# Designing a nanobody against elongation factor GreAB

The target is elongation factor GreAB from Hylemonella: MSVRHQDELLLTESNYARLSQLKDGALLELLDAADVVPDAQAPDDLVTMRGQVRVRHETSGQEQTLTMCWPEDVKPEEGRISVLSPIGTALLGRRAGAWVALRLPGGQSQRLRIEALL

The starting nanobody, numbered sequentially like the target, is: QVQLVESGGGLVQPGGSLRLSCAASGFNINELDMYWVRQAPGKGPEWLSHMSTGGGSTKYTDSVKGRFTISRDNAKNTLYLQMNSLKPDDTAVYYCVASVGFPFGLSYWGQGTQVTVSS

Predicted structure:
Amino acid sequence: MSVRHQDELLLTESNYARLSQLKDGALLELLDAADVVPDAQAPDDLVTMRGQVRVRHETSGQEQTLTMCWPEDVKPEEGRISVLSPIGTALLGRRAGAWVALRLPGGQSQRLRIEALL
Amino acid sequence: QVQLVESGGGLVQPGGSLRLSCAASGFNINELDMYWVRQAPGKGPEWLSHMSTGGGSTKYTDSVKGRFTISRDNAKNTLYLQMNSLKPDDTAVYYCVASVGFPFGLSYWGQGTQVTVSS
């Protein structure tokens, strides 16, 4: 393990407020566990609702660039990931360089590394 | 084995209603994002509706908004699409899709059920 802030979970005040308004059970653990910071104090390597995130699959080494969106803006044909999706909730609030676990059906899991914010 | 099985399609007259069902096995339906997608002959897929894992957020494309309703029954592990005011343009194969988040490539599709809206 060589990643600073691997265990941090931070949300900006604006993201926290908006997520709370969704009133969705997928967010309960995220909202309970996160430390909230003012938007101006957010680290520049923090995954937020702005920009794109490049991730690397642990096993294959394959990289993908993901665009997160609010639920009302979901367009799977355009490759936009809902923040409420399993992968969206796994990535939001984490820092570049962190490893996140994505639980898959059947008890399987996959790890992703957050390579860059774009 | 993740499996999704759609049912409830058929032939219906314009203005009619159908309810599609999607029975899920190999996972709990509240663990993944769920979608309804349709594909008419010669066209690309049209993503109709989405339900979040928590069930608190739903979305509809403009062509079906107000006519179609996505819902689920966690006890039966089943997703539904209530389709009202059907039009000939709704004729398509309808698919249930589960995903951890597009375009990540971890998505699961049913076999589809045919809906035909015709006189």
């Amino acid at each position: 393990m060589s990643v600073r802030h691997q265990d941090e979970l931070l949300l900006t005040e604006s993201n926290y407020a908006r997520l709370s308004q969704l009133k969705d059970g997928a967010l309960l653990e995220l909202l309970d566990a996160a430390d909230v910071v003012p938007d101006a104090q957010a680290p520049d390597d923090l995954v937020t609702m702005r920009g794109q995130v490049r991730v690397r699959h642990e096993t294959s080494g394959q990289e993908q660039t993901l665009t997160m969106c609010w639920p009302e803006d979901v367009k799977p044909e355009e490759g936009r990931i809902s923040v409420l999706s399993p992968i969206g909730t796994a990535l939001l609030g984490r820092r570049a360089g962190a490893w996140v676990a994505l639980r898959l059906p059947g008890g399987q899991s996959q790890r992703l590394r957050i390579e860059a914010l774009l | 084995q993740v499996q999704l099985v759609e049912s409830g399609g058929g032939l219906v007259q314009p203005g009619g209603s159908l309810r599609l069902s999607c029975a899920a096995s190999g996972f709990n339906i509240n663990e993944l994002d769920m979608y309804w997608v349709r594909q008419a002959p010669g066209k690309g897929p049209e993503w109709l509706s989405h339900m979040s894992t928590g069930g608190g957020s739903t979305k509809y494309t403009d062509s079906v908004k107000g006519r179609f309703t996505i819902s689920r029954d966690n006890a039966k592990n089943t997703l539904y699409l209530q389709m009202n005011s059907l039009k000939p343009d709704d004729t398509a194969v309808y698919y249930c899709v589960a995903s951890v988040g597009f375009p990540f490539g971890l998505s699961y599709w049913g076999q589809g059920t045919q809906v035909t809206v015709s006189s």

All structures and binding effects described here are inferred by computation, and none is observed in an experiment.

## CDR1 and CDR2 at target residues 84 to 86

The first design carries the mutation D33E in CDR1, where the binder's Asp33 rests against target Ser85. It comes out ahead of the starting nanobody in the prediction and becomes the incumbent, the best design so far and the parent of the next. Glu33 keeps the Ser85 contact, while binder Ser52, Gly54 and Gly56 lose their hydrogen bonds to target Asp24. Glutamate carries the same charge on a longer side chain and may reach this surface more comfortably, but the contacts do not explain the gain.

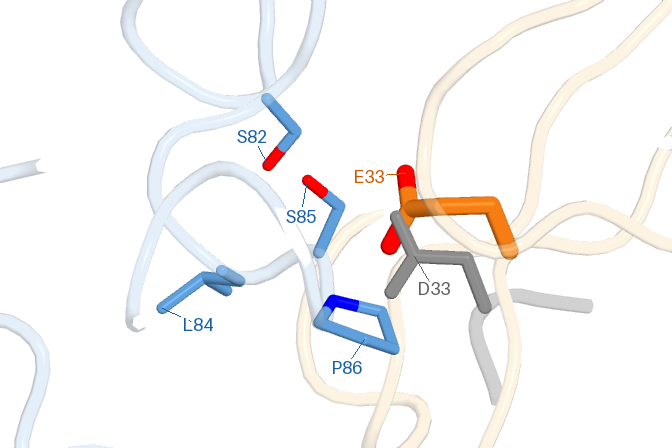
D33E, with the old side chain in gray, the new one in orange, and target Ser82, Leu84, Ser85 and Pro86 in blue. Throughout, dashed lines are the polar contacts of just the one model drawn; only those that persist from model to model count as bonds in the text.

T53A shortens a CDR2 threonine that lightly brushes target Asp24, Leu84, Ser85 and Pro86. The design ranks worse than the incumbent and is dropped. Ala53 grazes only Leu84 and Pro86, and a backbone hydrogen bond appears between binder Gly26 and target Gly106. Threonine's hydroxyl and methyl groups may help seat the loop even through light contacts.

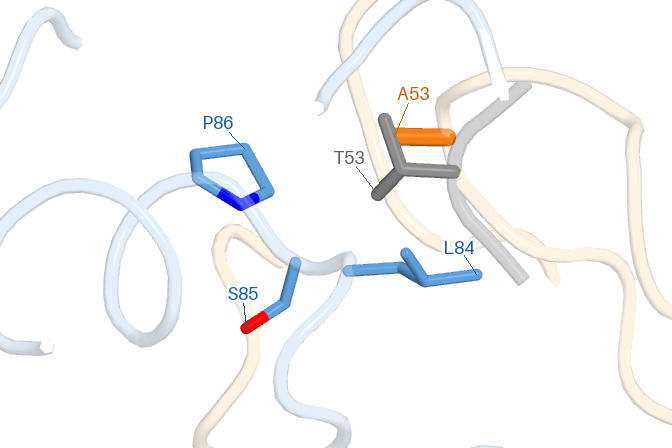
T53A beside target Leu84, Ser85 and Pro86.

## CDR2 between target Pro71 and Asp24

S57V replaces a CDR2 serine that lies against target Pro71. The prediction places it about level with the incumbent, which stays. Val57 still meets Pro71, while binder Ser52 loses its packing against target Leu84. The position appears to accept a small side chain whether polar or nonpolar.

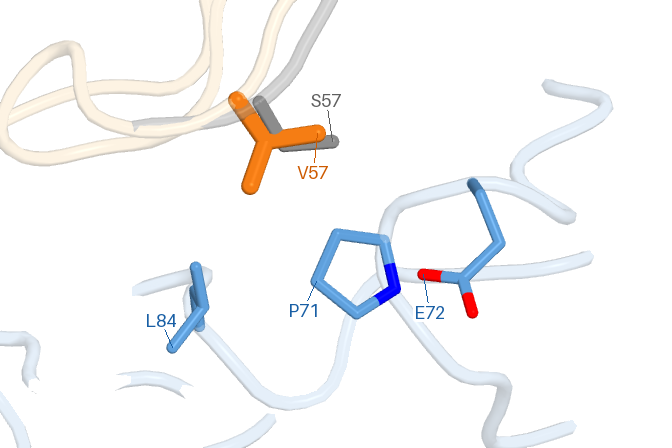
S57V near target Pro71, Glu72 and Leu84.

G55V adds a side chain to a CDR2 glycine that has no lasting contact with the target. The ranking hardly moves, and the mutation is not kept. Val55 lies against target Asp24 and forms a backbone hydrogen bond to it, but binder Leu32, Ser52 and Ser57 lose their packing against target Pro105, Leu84 and Pro71, respectively. The gains and losses may cancel.

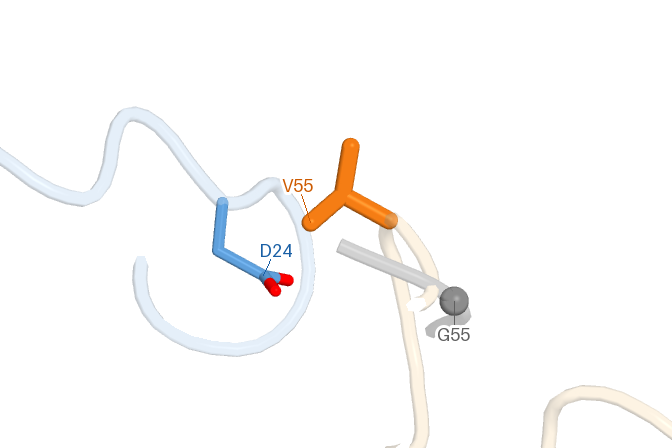
G55V beside target Asp24, with the old binder laid onto the new pose.

The next design combines T53A and G55V, altering both the lightly touching threonine and the free glycine. It ranks about the same as the incumbent and does not replace it. Val55 again packs and hydrogen bonds with target Asp24, Ala53 skims target Asp24 and Leu84, and binder Leu32 leaves target Pro105. Since T53A alone falls behind, the valine seems to offset its cost.

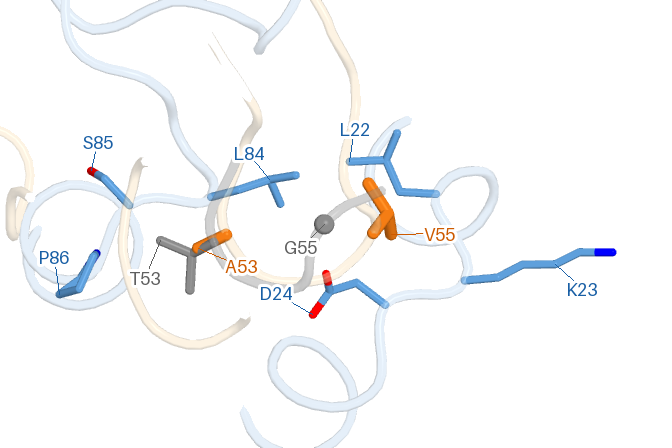
T53A and G55V with target Leu22 to Asp24 and Leu84 to Pro86.

## The CDR loops around target Pro76 and Ile87

L32K and Y35I change two CDR1 residues that lean on target prolines, Leu32 on Pro105 and Tyr35 on Pro76. This design comes out far behind in the prediction and is discarded. It cannot be placed reliably on the target, so its contacts are unknown. Proline rings suit nonpolar and aromatic partners, and either the added charge or the lost aromatic ring could be responsible.

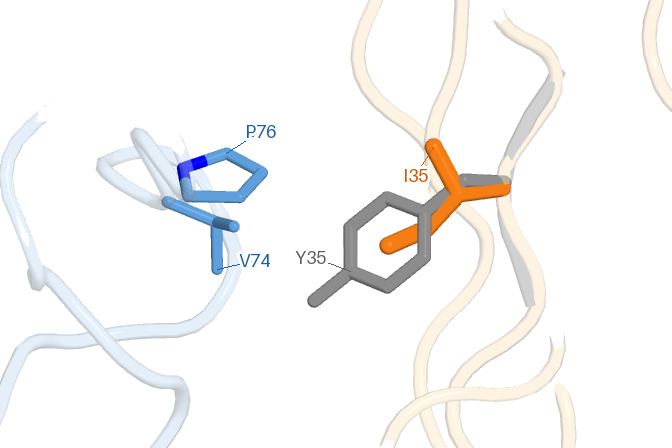
Y35I near target Val74 and Pro76, with the variant laid onto the earlier design's pose.

G101P and F102V fall in CDR3. In the incumbent, Gly101 grazes target Ile81, Ser85 and Ile87, while Phe102 sits against target His57, Gln64, Leu66 and Ile87. The pair ranks far worse and is not kept. No dependable binding arrangement emerges. Proline may forbid a backbone shape that glycine allows, or valine may be too short for this largely nonpolar patch.

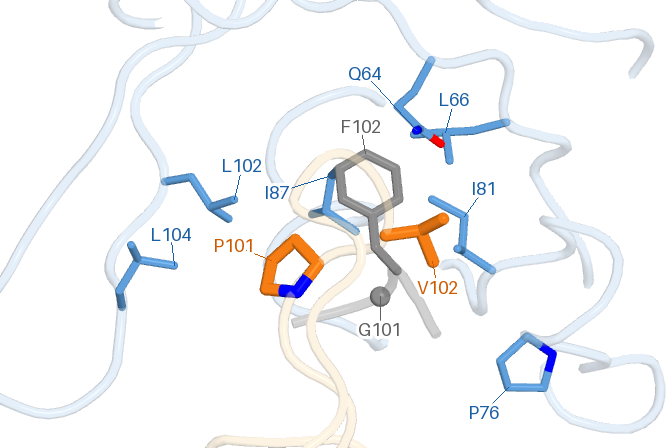
G101P and F102V among target Gln64, Leu66, Pro76, Ile81 and Ile87.

E33F and S57T replace the binder's glutamate at target Ser85 and its serine at target Pro71. The prediction puts the design far behind, so the incumbent stands. Phe33 spreads over target Ser82, Leu84 and Ser85, Thr57 has no stable partner, and binder Ser52 and Gly56 regain hydrogen bonds to target Asp24. A bulky ring may be a poor substitute for a carboxylate beside two serines, although the lost Pro71 contact could also contribute.

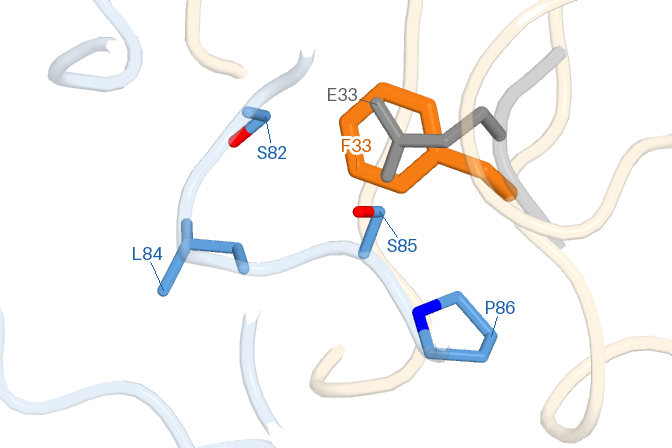
E33F against target Ser82, Leu84, Ser85 and Pro86.

S57V is now paired with F102L, changing the serine at target Pro71 and the phenylalanine at target His57, Gln64, Leu66 and Ile87. The design ranks better, and both mutations join D33E in the incumbent. Val57 touches target Pro71 and Glu72, while binder Leu102 settles against target Leu66, Pro76, Gly79 and Ile81. Binder Trp47 gains a hydrogen bond to target Glu77, and binder Ser52 loosens from target Leu84. Because S57V alone makes little difference, F102L is the likely source of the gain, perhaps with the valine's help. Leucine is longer than valine and more flexible than phenylalanine, which may suit this neighboring nonpolar patch.

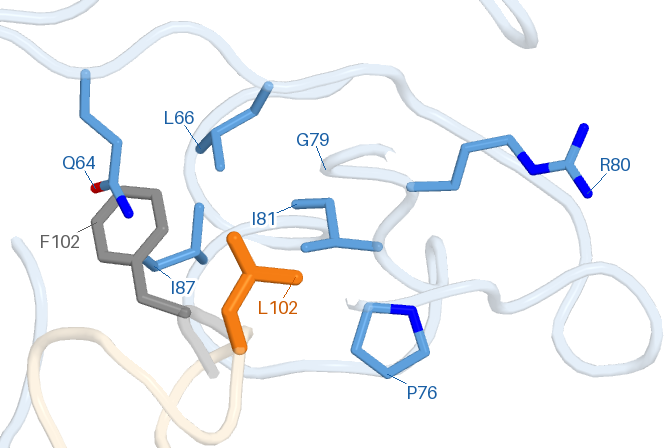
F102L among target Gln64, Leu66, Pro76, Gly79, Ile81 and Ile87.

T53A and L106P alter binder Thr53, now resting on target Leu84, and the CDR3 leucine that meets target Leu104. The result comes out behind in the prediction and is set aside. Ala53 only brushes target Leu84 and Ser85, while Pro106 keeps the Leu104 contact, which binder Val100 now shares. Binder Leu102 shifts from target Pro76 and Gly79 toward target Ile87 and Leu102, and the hydrogen bond from binder Trp47 disappears. A looser CDR2 or a reshaped CDR3 could account for the decline.

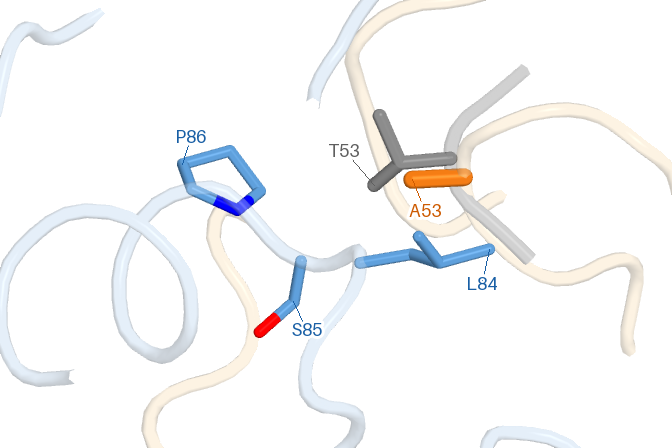
T53A next to target Leu84, Ser85 and Pro86.

Y35R and L102S change two binder residues that share target Pro76, with the leucine also reaching target Leu66, Gly79 and Ile81. This design ranks far worse and is rejected. The calculation finds no trustworthy placement for it. Charged and small polar side chains probably cover this nonpolar surface poorly, though the two effects cannot be separated.

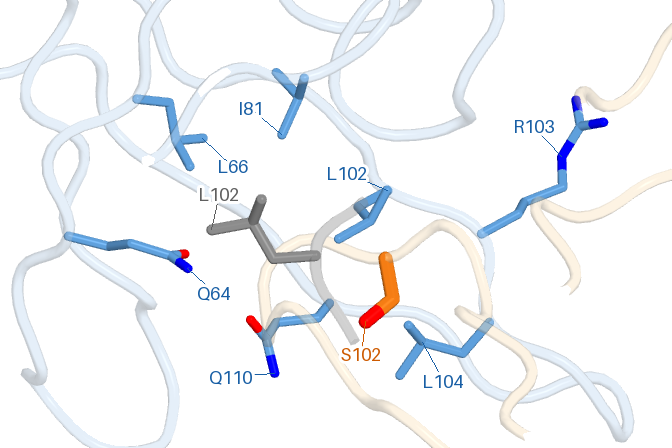
L102S near target Gln64, Leu66, Ile81, Leu102 and Leu104, with the variant laid onto the earlier design's pose.

## CDR2 at target Val74 and Leu84

S52T and G55V modify CDR2, where Ser52 only skims target Pro71 and Leu84 and Gly55 has no regular partner. The design comes out ahead in the prediction, and both mutations enter the incumbent. Thr52 packs against target Val74, while Val55 just grazes target Asp24. Binder Thr53 gains a hydrogen bond to the backbone of target Leu84, and binder Lys59 moves its hydrogen bond from the backbone of target Val74 to that of Glu72. Binder Leu32 and Trp47 lose their respective links to target Pro105 and Glu77. Threonine's extra methyl group may reseat the loop, but S52T is not tested alone, and G55V is neutral only in an earlier background, so the credit belongs to the pair.

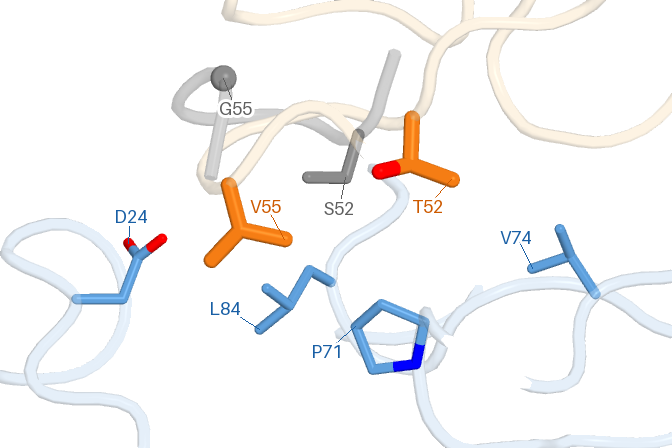
S52T and G55V with target Asp24, Pro71, Val74 and Leu84.

N30G and T53A remove a CDR1 asparagine with no lasting target contact and the threonine that bonds to the backbone of target Leu84. The pair ranks worse, leaving the incumbent in place. Gly30 remains free, and Ala53 makes only glancing contact with target Leu84 and Ser85. Binder Leu32 returns to target Pro105, but binder Leu102 loses target Pro76, Gly79 and Ile81. The missing hydroxyl is a plausible cause, although glycine may also loosen CDR1.

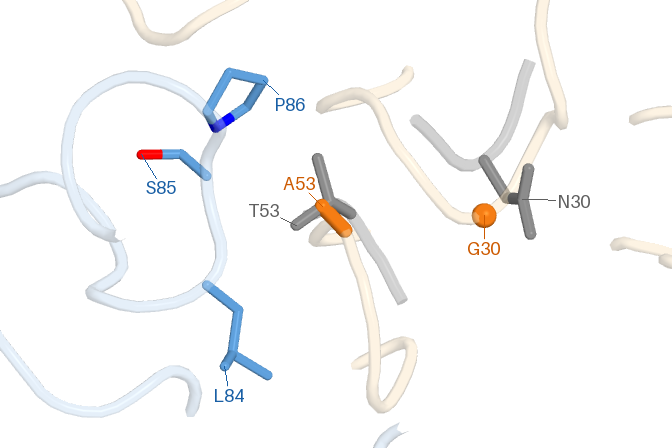
T53A and N30G, shown with target Leu84, Ser85 and Pro86.

## The edge at target Leu104 and Pro105

L106H replaces the CDR3 leucine lying against target Leu104. The prediction places it behind the incumbent, so leucine stays. His106 keeps that contact and adds a hydrogen bond to target Gln110. The new bond, which must compete with water, may not repay the loss of a good nonpolar match between two leucines.

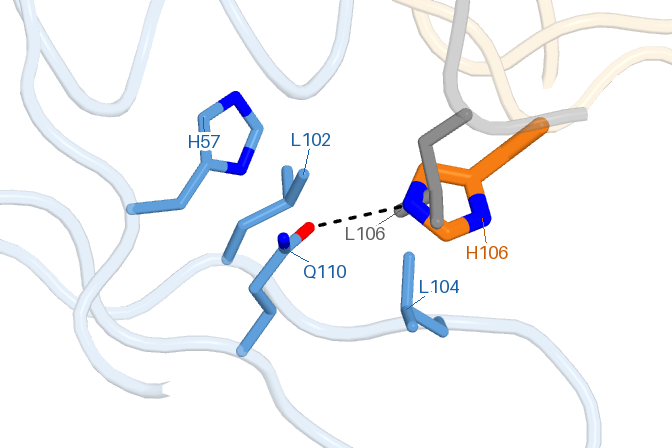
L106H near target His57, Leu102, Leu104 and Gln110.

N28T and L106P change a CDR1 asparagine without a stable target partner and that same leucine at target Leu104. The design ranks far worse and is dropped. Thr28 stays free and Pro106 still meets Leu104, but binder Leu102 loses target Leu66 and binder Thr52 loses target Val74. Binder Lys59 trades its hydrogen bond for packing against target Glu72 and Asp73, and binder Val55 settles on target Asp24. Proline's constrained backbone may shift the wider interface, though an effect of Thr28 cannot be excluded.

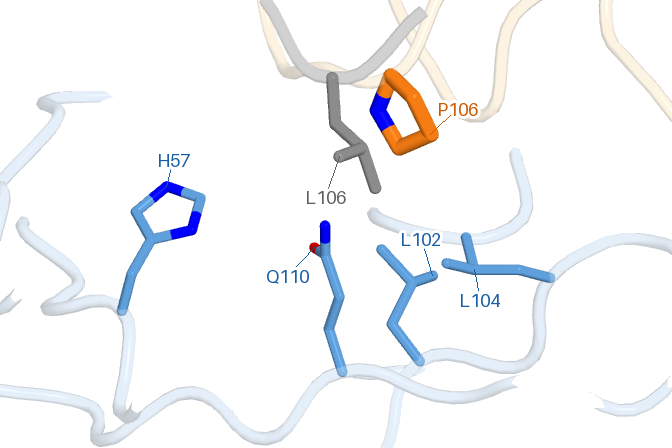
L106P beside target His57, Leu102, Leu104 and Gln110.

F27Y and T53Y put tyrosines in place of the CDR1 phenylalanine on target Pro105 and the threonine bonded to target Leu84. This design comes out far behind in the prediction and is not kept. Tyr27 holds Pro105, joined by binder Leu32, while Tyr53 lies on target Ser85 and Pro86 without the hydrogen bond. Binder Thr52 slides from target Val74 to Pro71, and binder Leu102 leaves target Pro76 and Gly79. The large ring at position 53 may displace the binder, but neither mutation is tested alone.

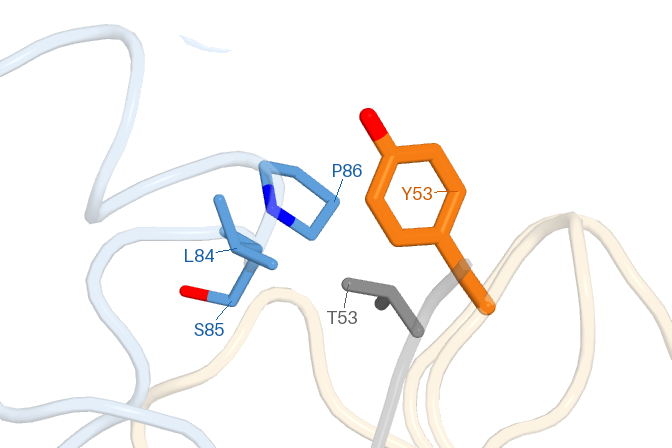
T53Y against target Leu84, Ser85 and Pro86.

## The whole interface

The best design carries D33E, S52T, G55V, S57V and F102L. It ranks far better than the starting nanobody, and its interface is predicted with confidence.

Its sequence is: QVQLVESGGGLVQPGGSLRLSCAASGFNINELEMYWVRQAPGKGPEWLSHMTTGVGVTKYTDSVKGRFTISRDNAKNTLYLQMNSLKPDDTAVYYCVASVGLPFGLSYWGQGTQVTVSS

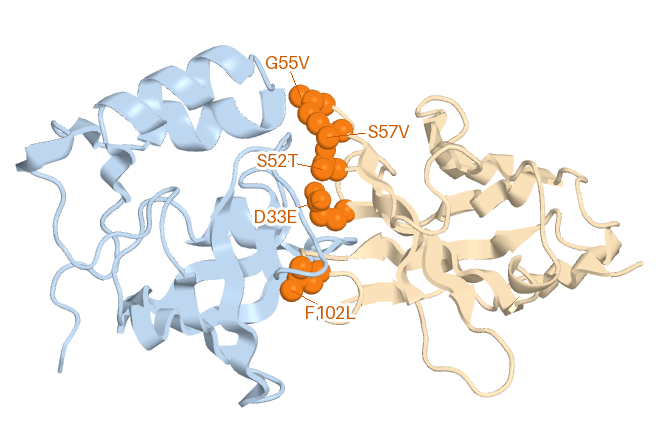
The final complex, with the target in pale blue, the binder in pale orange and the side chains that differ from the start as orange spheres.

The predictions favor a binder that covers the target's prolines and aliphatic residues with nonpolar side chains. Binder Tyr35, Trp47, His50 and Pro103 surround target Pro76, while binder Val2, Phe27 and Tyr108 meet target Pro105. In CDR3, Val100 rests on target Pro86 and Leu102 and forms a backbone hydrogen bond with target Ile87. Leucine is the favored residue among those tried at binder positions 102 and 106, facing target Leu66 and Ile81 in one case and target Leu104 in the other.

Elsewhere they favor glutamate at binder position 33 beside target Ser85, and compact side chains in CDR2: Thr52 on target Val74 and Thr53 bonded to the backbone of target Leu84. Binder positions 55 and 57 tolerate valine. The predictions disfavor histidine at 106 and, in most backgrounds, alanine at 53. On the less certain evidence of paired mutations, they also argue against large rings at 33 or 53, proline at 101 or 106, and charged or small polar replacements at 32, 35 or 102.